User: The target is a bacterial BrnT family toxin: MDMDFEWDDAKAASNLRKHGVTFEDAAHVFLDGGRVDMVDDRENYGEVRWLTLGWAGPVLLVVAYTLRGADADIIRIISARKANASERAYYRENEA

The starting minibinder is: QKLSKKAISEFKFMVNIFRGSEGEDPDDIYGDDENEVDPETLEEAVELFQGLEGIRSREDAEALAERLSPLLGIRLRMMKNAILRMHAAQ

Predicted complex (target, then binder):
Amino acid sequence: MDMDFEWDDAKAASNLRKHGVTFEDAAHVFLDGGRVDMVDDRENYGEVRWLTLGWAGPVLLVVAYTLRGADADIIRIISARKANASERAYYRENEA
Amino acid sequence: QKLSKKAISEFKFMVNIFRGSEGEDPDDIYGDDENEVDPETLEEAVELFQGLEGIRSREDAEALAERLSPLLGIRLRMMKNAILRMHAAQ
């Protein structure tokens, strides 16, 4: 199975300024087999959006993404930030 | 029987996200530790959520969401969508 990533460069730059997270680093969360995914129903985005909570190396991140491509094999990263204390605790319960 | 640890973590993550954040950018992921659910309330919500395992109808899943929505301070639409999706995945 092979996954490709894409993103809007302006959004990536804005996300880095706002949250201190590069989308290159954010992409690593998808290697975390223990990540927790959910459908993002906060808004009507006109597409199915996902949020994932997972490790990117030593940092636990929350990443917003959608799937693109005919086979849903392209991950479009929309936003990323570091997990807060509550989210870290919830992830730890998944590990236990 | 009980839902998996992953399902419980997913539920708690969803609660954290859906209670959280309003901001200018709808694409952004806001999260404020000061808006976290009281631990006792969250545990009560988890016990109710465990009931999803035995639910067989859409109506009962909606009723579960209707109980969880005011308990957690999450808009009913968001709670219903999440619970119905989780139910359908079983």

All structures and binding outcomes here are computed, and none has been checked by experiment.

What does S9M+E10Q do to binding?

Model: It strengthens predicted binding, so this mutant becomes the parent. In binder helix 1, Met9 trades serine's hydrogen bonds to the target backbone for packing against target Val36, Leu53 and Tyr91. Gln10 adds a hydrogen bond to the backbone of target Asp37. Either mutation could be responsible.

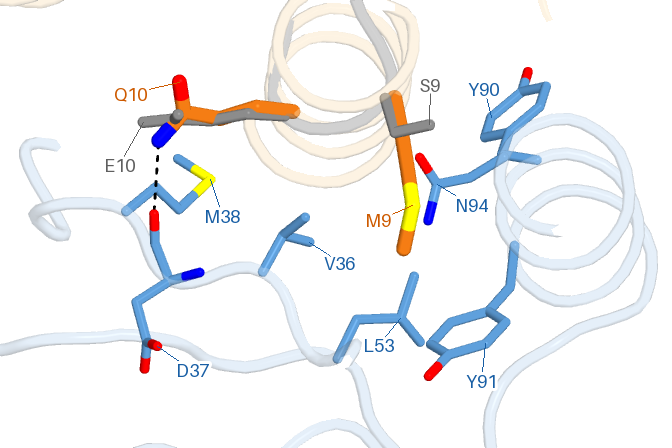
S9M+E10Q near target Val36, Asp37 and Leu53, with old side chains gray, new ones orange and target residues blue. Throughout, dashed lines are the polar contacts of just the one model drawn; the text goes by what most predictions agree on, which may be fewer bonds.

User: Would K6E hurt how this binder sticks to the target?

Model: Yes, it's predicted to hurt. Lys6 in helix 1 touches target Val36 and hydrogen-bonds to Arg35 and Asn94, whereas glutamate only grazes Asn94. An acidic side chain probably cannot replace lysine as a donor to the target backbone.

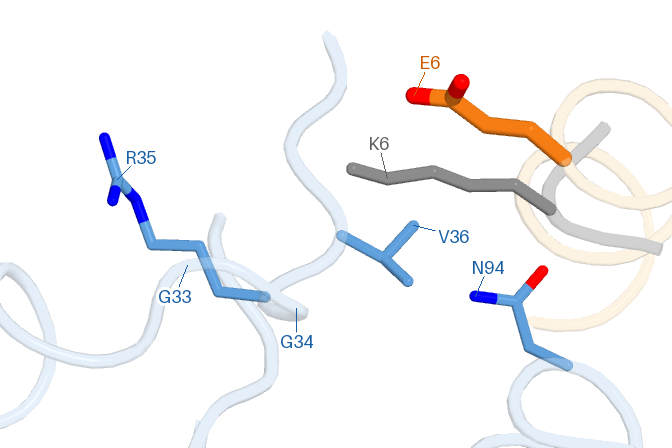
K6E beside target Arg35, Val36 and Asn94.

User: True or false: K12Y+I29A strengthens binding.

Model: False; predicted binding gets weaker. Tyr12 in helix 1 stays against target Tyr90 but loses lysine's salt bridge to Glu93. In the binder's loop, Ile29 fills a pocket including target Leu51, Val62 and Ala64, of which alanine reaches only Val62. Both losses may matter.

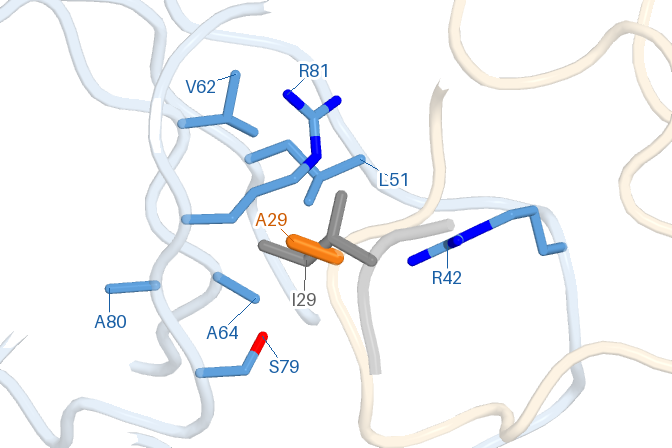
I29A among target Leu51, Val62 and Ala64.

User: Is the F13W mutant a worse binder than the parent?

Model: No, it is predicted to bind better and becomes the parent. Trp13 in helix 1 keeps phenylalanine's contacts, including target Met38, Leu51 and Leu53, and also reaches Tyr90 and hydrogen-bonds to Glu87. Its larger ring, with an NH donor, seems to suit a hydrophobic patch with a polar rim.

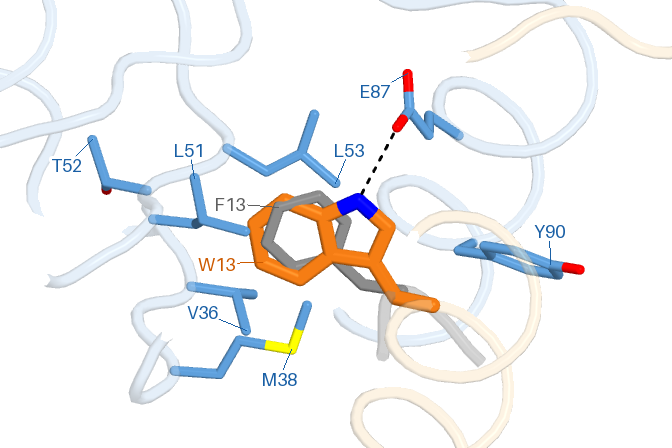
F13W with target Met38, Leu53, Glu87 and Tyr90.

User: What does K12L do to binding?

Model: It weakens predicted binding. Leucine still lies against target Tyr90, but cannot pair with Glu93 as lysine does, and binder Met9 loses touch with target Val36. The missing charge pair may contribute.

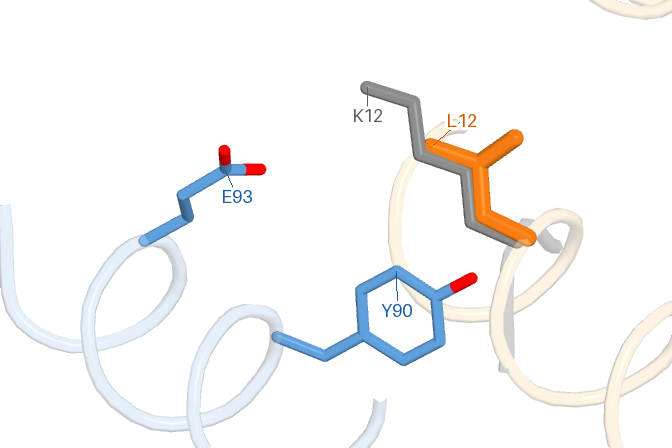
K12L beside target Tyr90 and Glu93.

User: Would G31Y+N81K hurt binding?

Model: Yes, it's expected to hurt. Tyr31 in the loop rests on target Asn84, which glycine hardly reaches. In helix 4, Lys81 stays against target Asp41 but lacks asparagine's hydrogen bond to its backbone. That loss, or reduced loop flexibility, could explain the result.

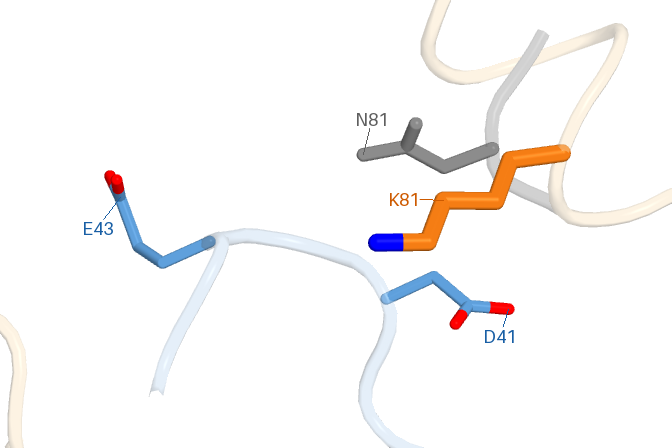
N81K near target Asp41 and Glu43.

User: True or false: I17V+D28R strengthens binding.

Model: False; modelled binding gets much weaker. In helix 1, the shorter Val17 keeps target Leu51 but loses Met38 and Arg42. In the loop, Arg28 gives up aspartate's salt bridge to target Lys18 and hydrogen bond to His19, bringing positive charge to a basic region. Their separate costs are unknown.

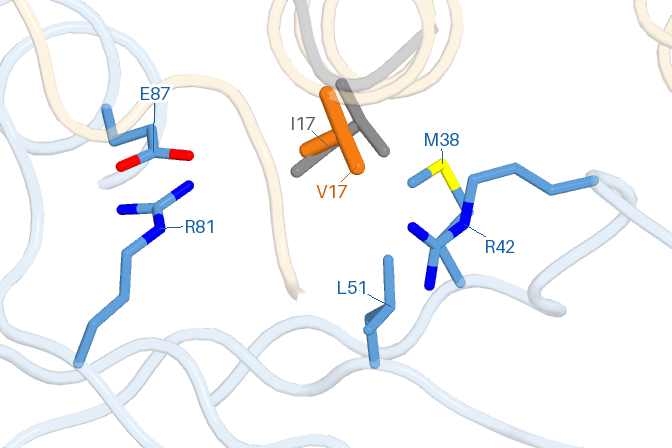
I17V with target Met38, Arg42 and Leu51.

User: Is the binder worse than the parent after P26D?

Model: No, it should bind about the same, and the parent stays. Pro26 in the loop hydrogen-bonds through its backbone to target Tyr45, while aspartate merely brushes Tyr45 and Arg42. That bond appears dispensable.

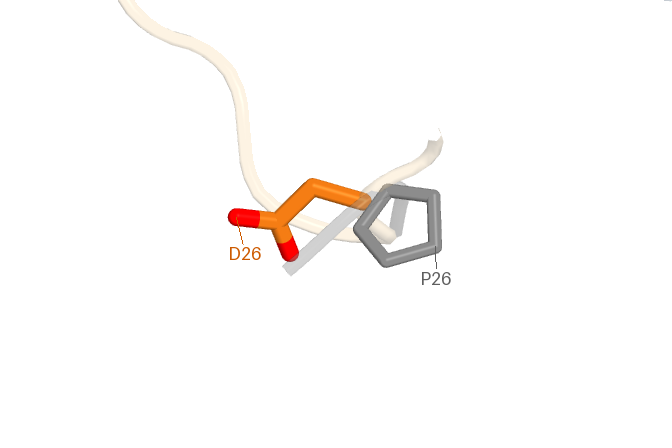
P26D, with no target residue close enough to draw.

User: What does K6R+K12Y do to binding?

Model: Nothing notable; predicted binding holds steady, and neither mutation is kept. Arg6 hydrogen-bonds to target Asn94, which lysine now only grazes. Tyr12 again keeps target Tyr90 and loses Glu93. Either Arg6 compensates, or tyrosine replaces lysine better than leucine does, which would implicate I29A in the earlier pair.

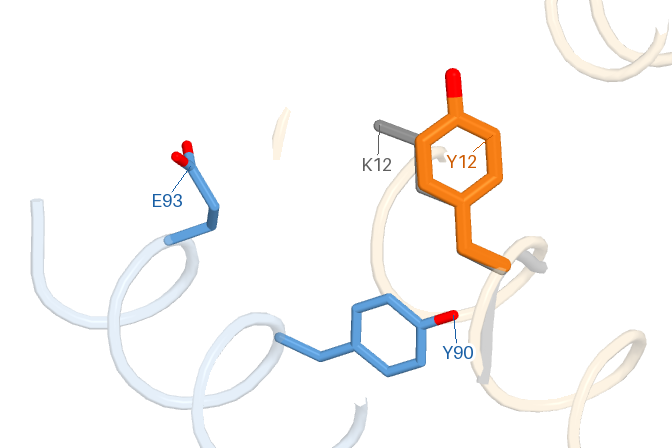
K12Y beside target Tyr90 and Glu93.

User: Would Q10S hurt how the binder sticks?

Model: Yes, it's predicted to hurt badly. Binder Gln10 lies against target Val36 and hydrogen-bonds to the Asp37 backbone, and serine seems too short to do either well. Helix 4 also loses contacts with target Asp41.

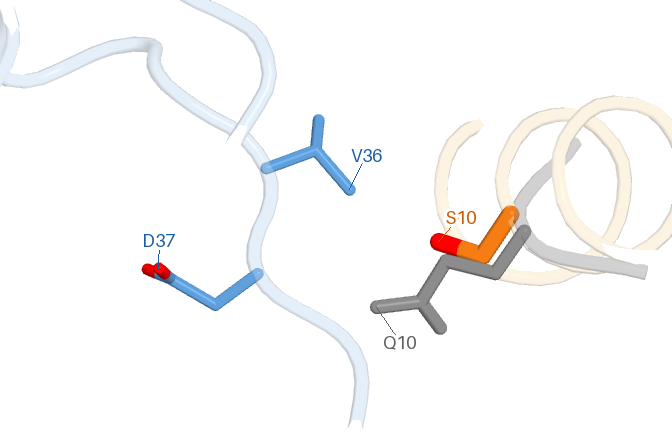
Q10S near target Val36 and Asp37.

User: True or false: N81Y strengthens binding.

Model: False; computed binding gets far weaker. Tyrosine touches target Asp41 without asparagine's bond to its backbone, and binder Arg77 loses its salt bridge to target Glu43. Lysine drops the same backbone bond, suggesting that this spot needs a compact amide.

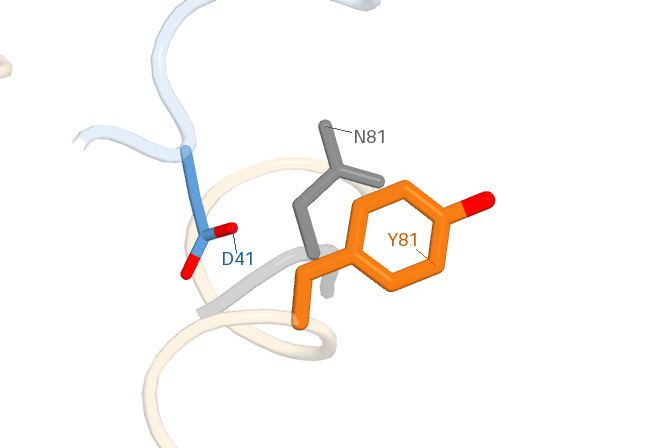
N81Y beside target Asp41.

User: Does F18Y leave the binder worse than the parent?

Model: No, predicted binding is about the same, so Phe18 stays in helix 1. Both rings sit against target Asp41 and Arg42. Tyrosine adds a hydrogen bond to the Asp41 backbone, perhaps offset by contacts lost elsewhere.

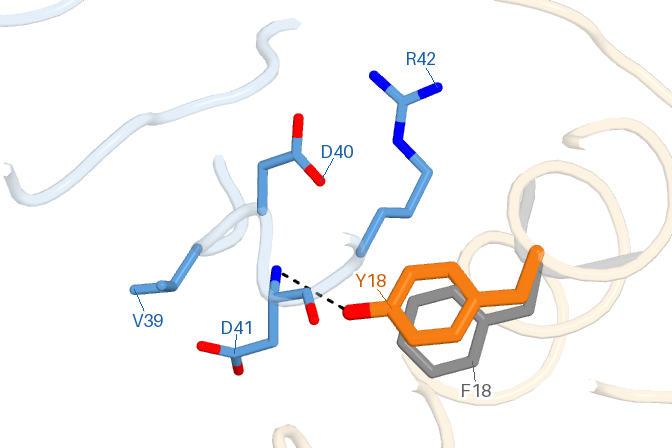
F18Y near target Asp41 and Arg42.

User: What does D25W+D28W+Y30Q do to binding?

Model: It sharply weakens predicted binding. The binder's loop loses salt bridges from Asp25 to target Lys11 and from Asp28 to target Lys18, plus Tyr30's hydrogen bond to that same Lys18. The tryptophans touch target Tyr45 and His19, and Gln30 scarcely meets the target. Bulk seems a poor substitute for polar pairing here.

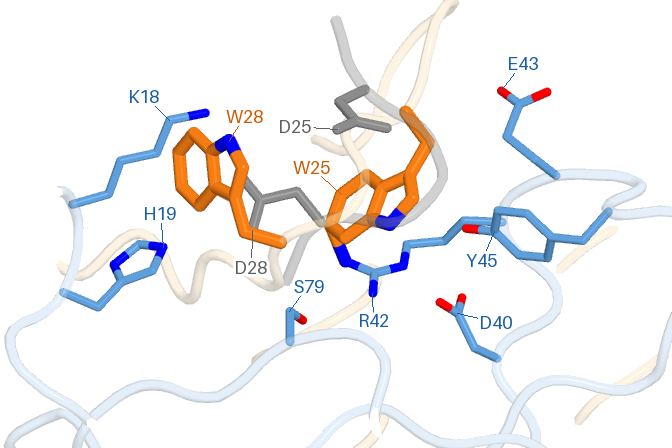
D25W+D28W near target Lys18, His19 and Tyr45, with the old binder overlaid on the new pose.

User: Would R85F hurt binding?

Model: Yes, it's expected to hurt a great deal. Arg85 in helix 4 touches target Val39 and forms a salt bridge with Asp41. Phenylalanine keeps Val39 and reaches target Trp50, but that bridge disappears, as does binder Arg77's with target Glu43. This acidic stretch apparently favors positive partners.

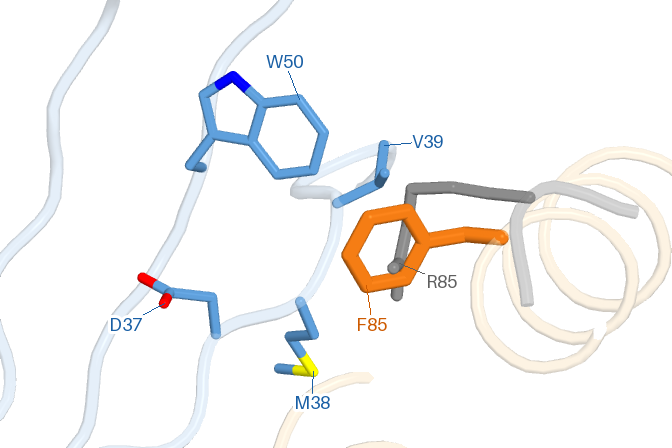
R85F near target Val39 and Trp50, with the old binder overlaid on the new pose.

User: True or false: I17E+I29W strengthens binding.

Model: False; predicted binding gets much weaker. Binder Glu17 gains salt bridges to target Arg42 and Arg81 but sits near the like-charged Glu87. Binder Trp29 leaves isoleucine's pocket and rests on target Arg42, probably too large to fit. Repulsion and the vacated pocket may both contribute.

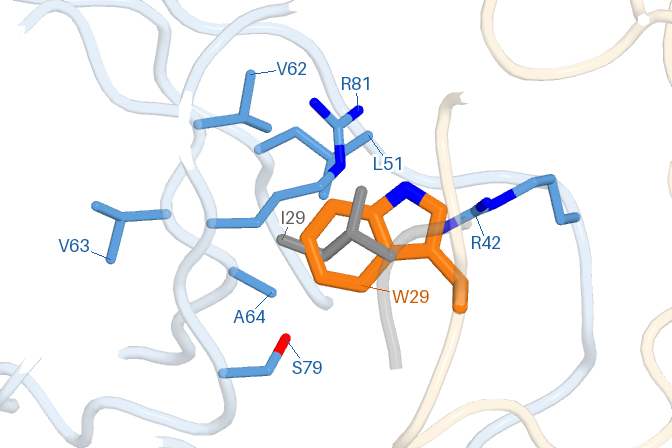
I29W with target Arg42, Leu51, Val62 and Ala64.

User: Is A7E+N16V+E53R a worse binder than the parent?

Model: No, it is predicted to bind better and becomes the parent. In helix 1, Val16 exchanges asparagine's hydrogen bond to target Asn84 for packing against Glu87. Binder positions 7, in helix 1, and 53, in helix 2, make no lasting target contact before or after. The contacts don't clearly explain the gain, and no single mutation can be credited.

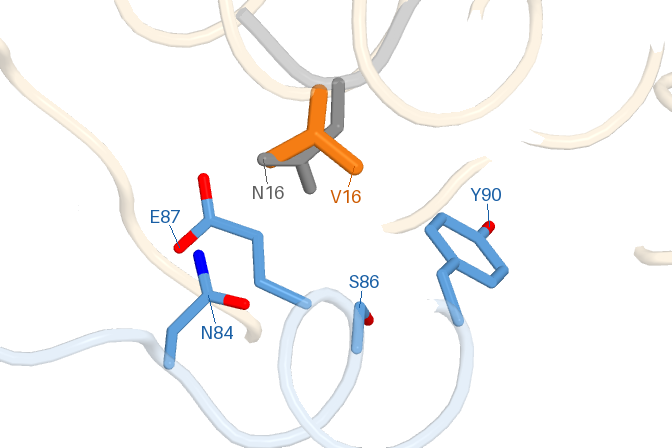
N16V near target Asn84 and Glu87.

User: Which design is best overall?

Model: The one carrying A7E+S9M+E10Q+F13W+N16V+E53R, which is predicted to bind far better than the start, with a confidently modelled interface: QKLSKKEIMQFKWMVVIFRGSEGEDPDDIYGDDENEVDPETLEEAVELFQGLRGIRSREDAEALAERLSPLLGIRLRMMKNAILRMHAAQ

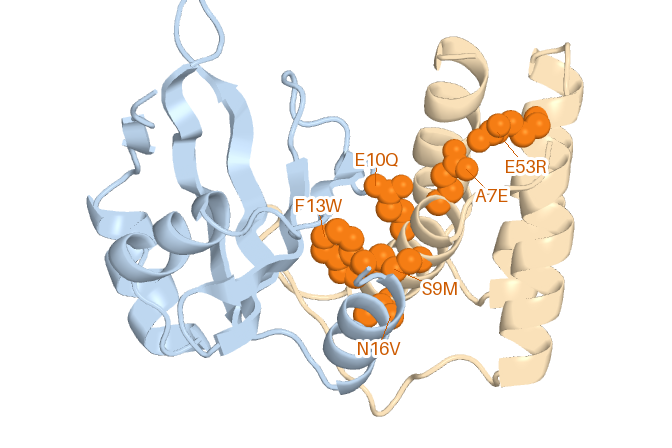
The final complex, with the target pale blue, the binder pale orange and side chains changed from the start as orange spheres.

User: What does this target want from a binder?

Model: The predictions favor a hydrophobic center bordered by matched polar groups. Binder Met9, Trp13 and Ile17 cover the target's strands around Val36, Met38 and Leu51, with Trp13 also bonding to target Glu87. Gln10 supplies an amide long enough to reach the target backbone, and the medium-sized Ile29 fits the pocket at target Val62.

Around this center, they favor binder Asp25, Asp27 and Asp28 facing target Lys11, Arg49 and Lys18. In helix 4, they favor positive Arg77 and Arg85 and compact Asn81 facing target Glu43 and Asp41.

They argue against shortening binder Gln10, enlarging Asn81, or placing glutamate at 6, leucine at 12 or phenylalanine at 85. Replacing Ile17, Asp28 or Ile29 also looks costly, though that evidence comes only from combined mutations.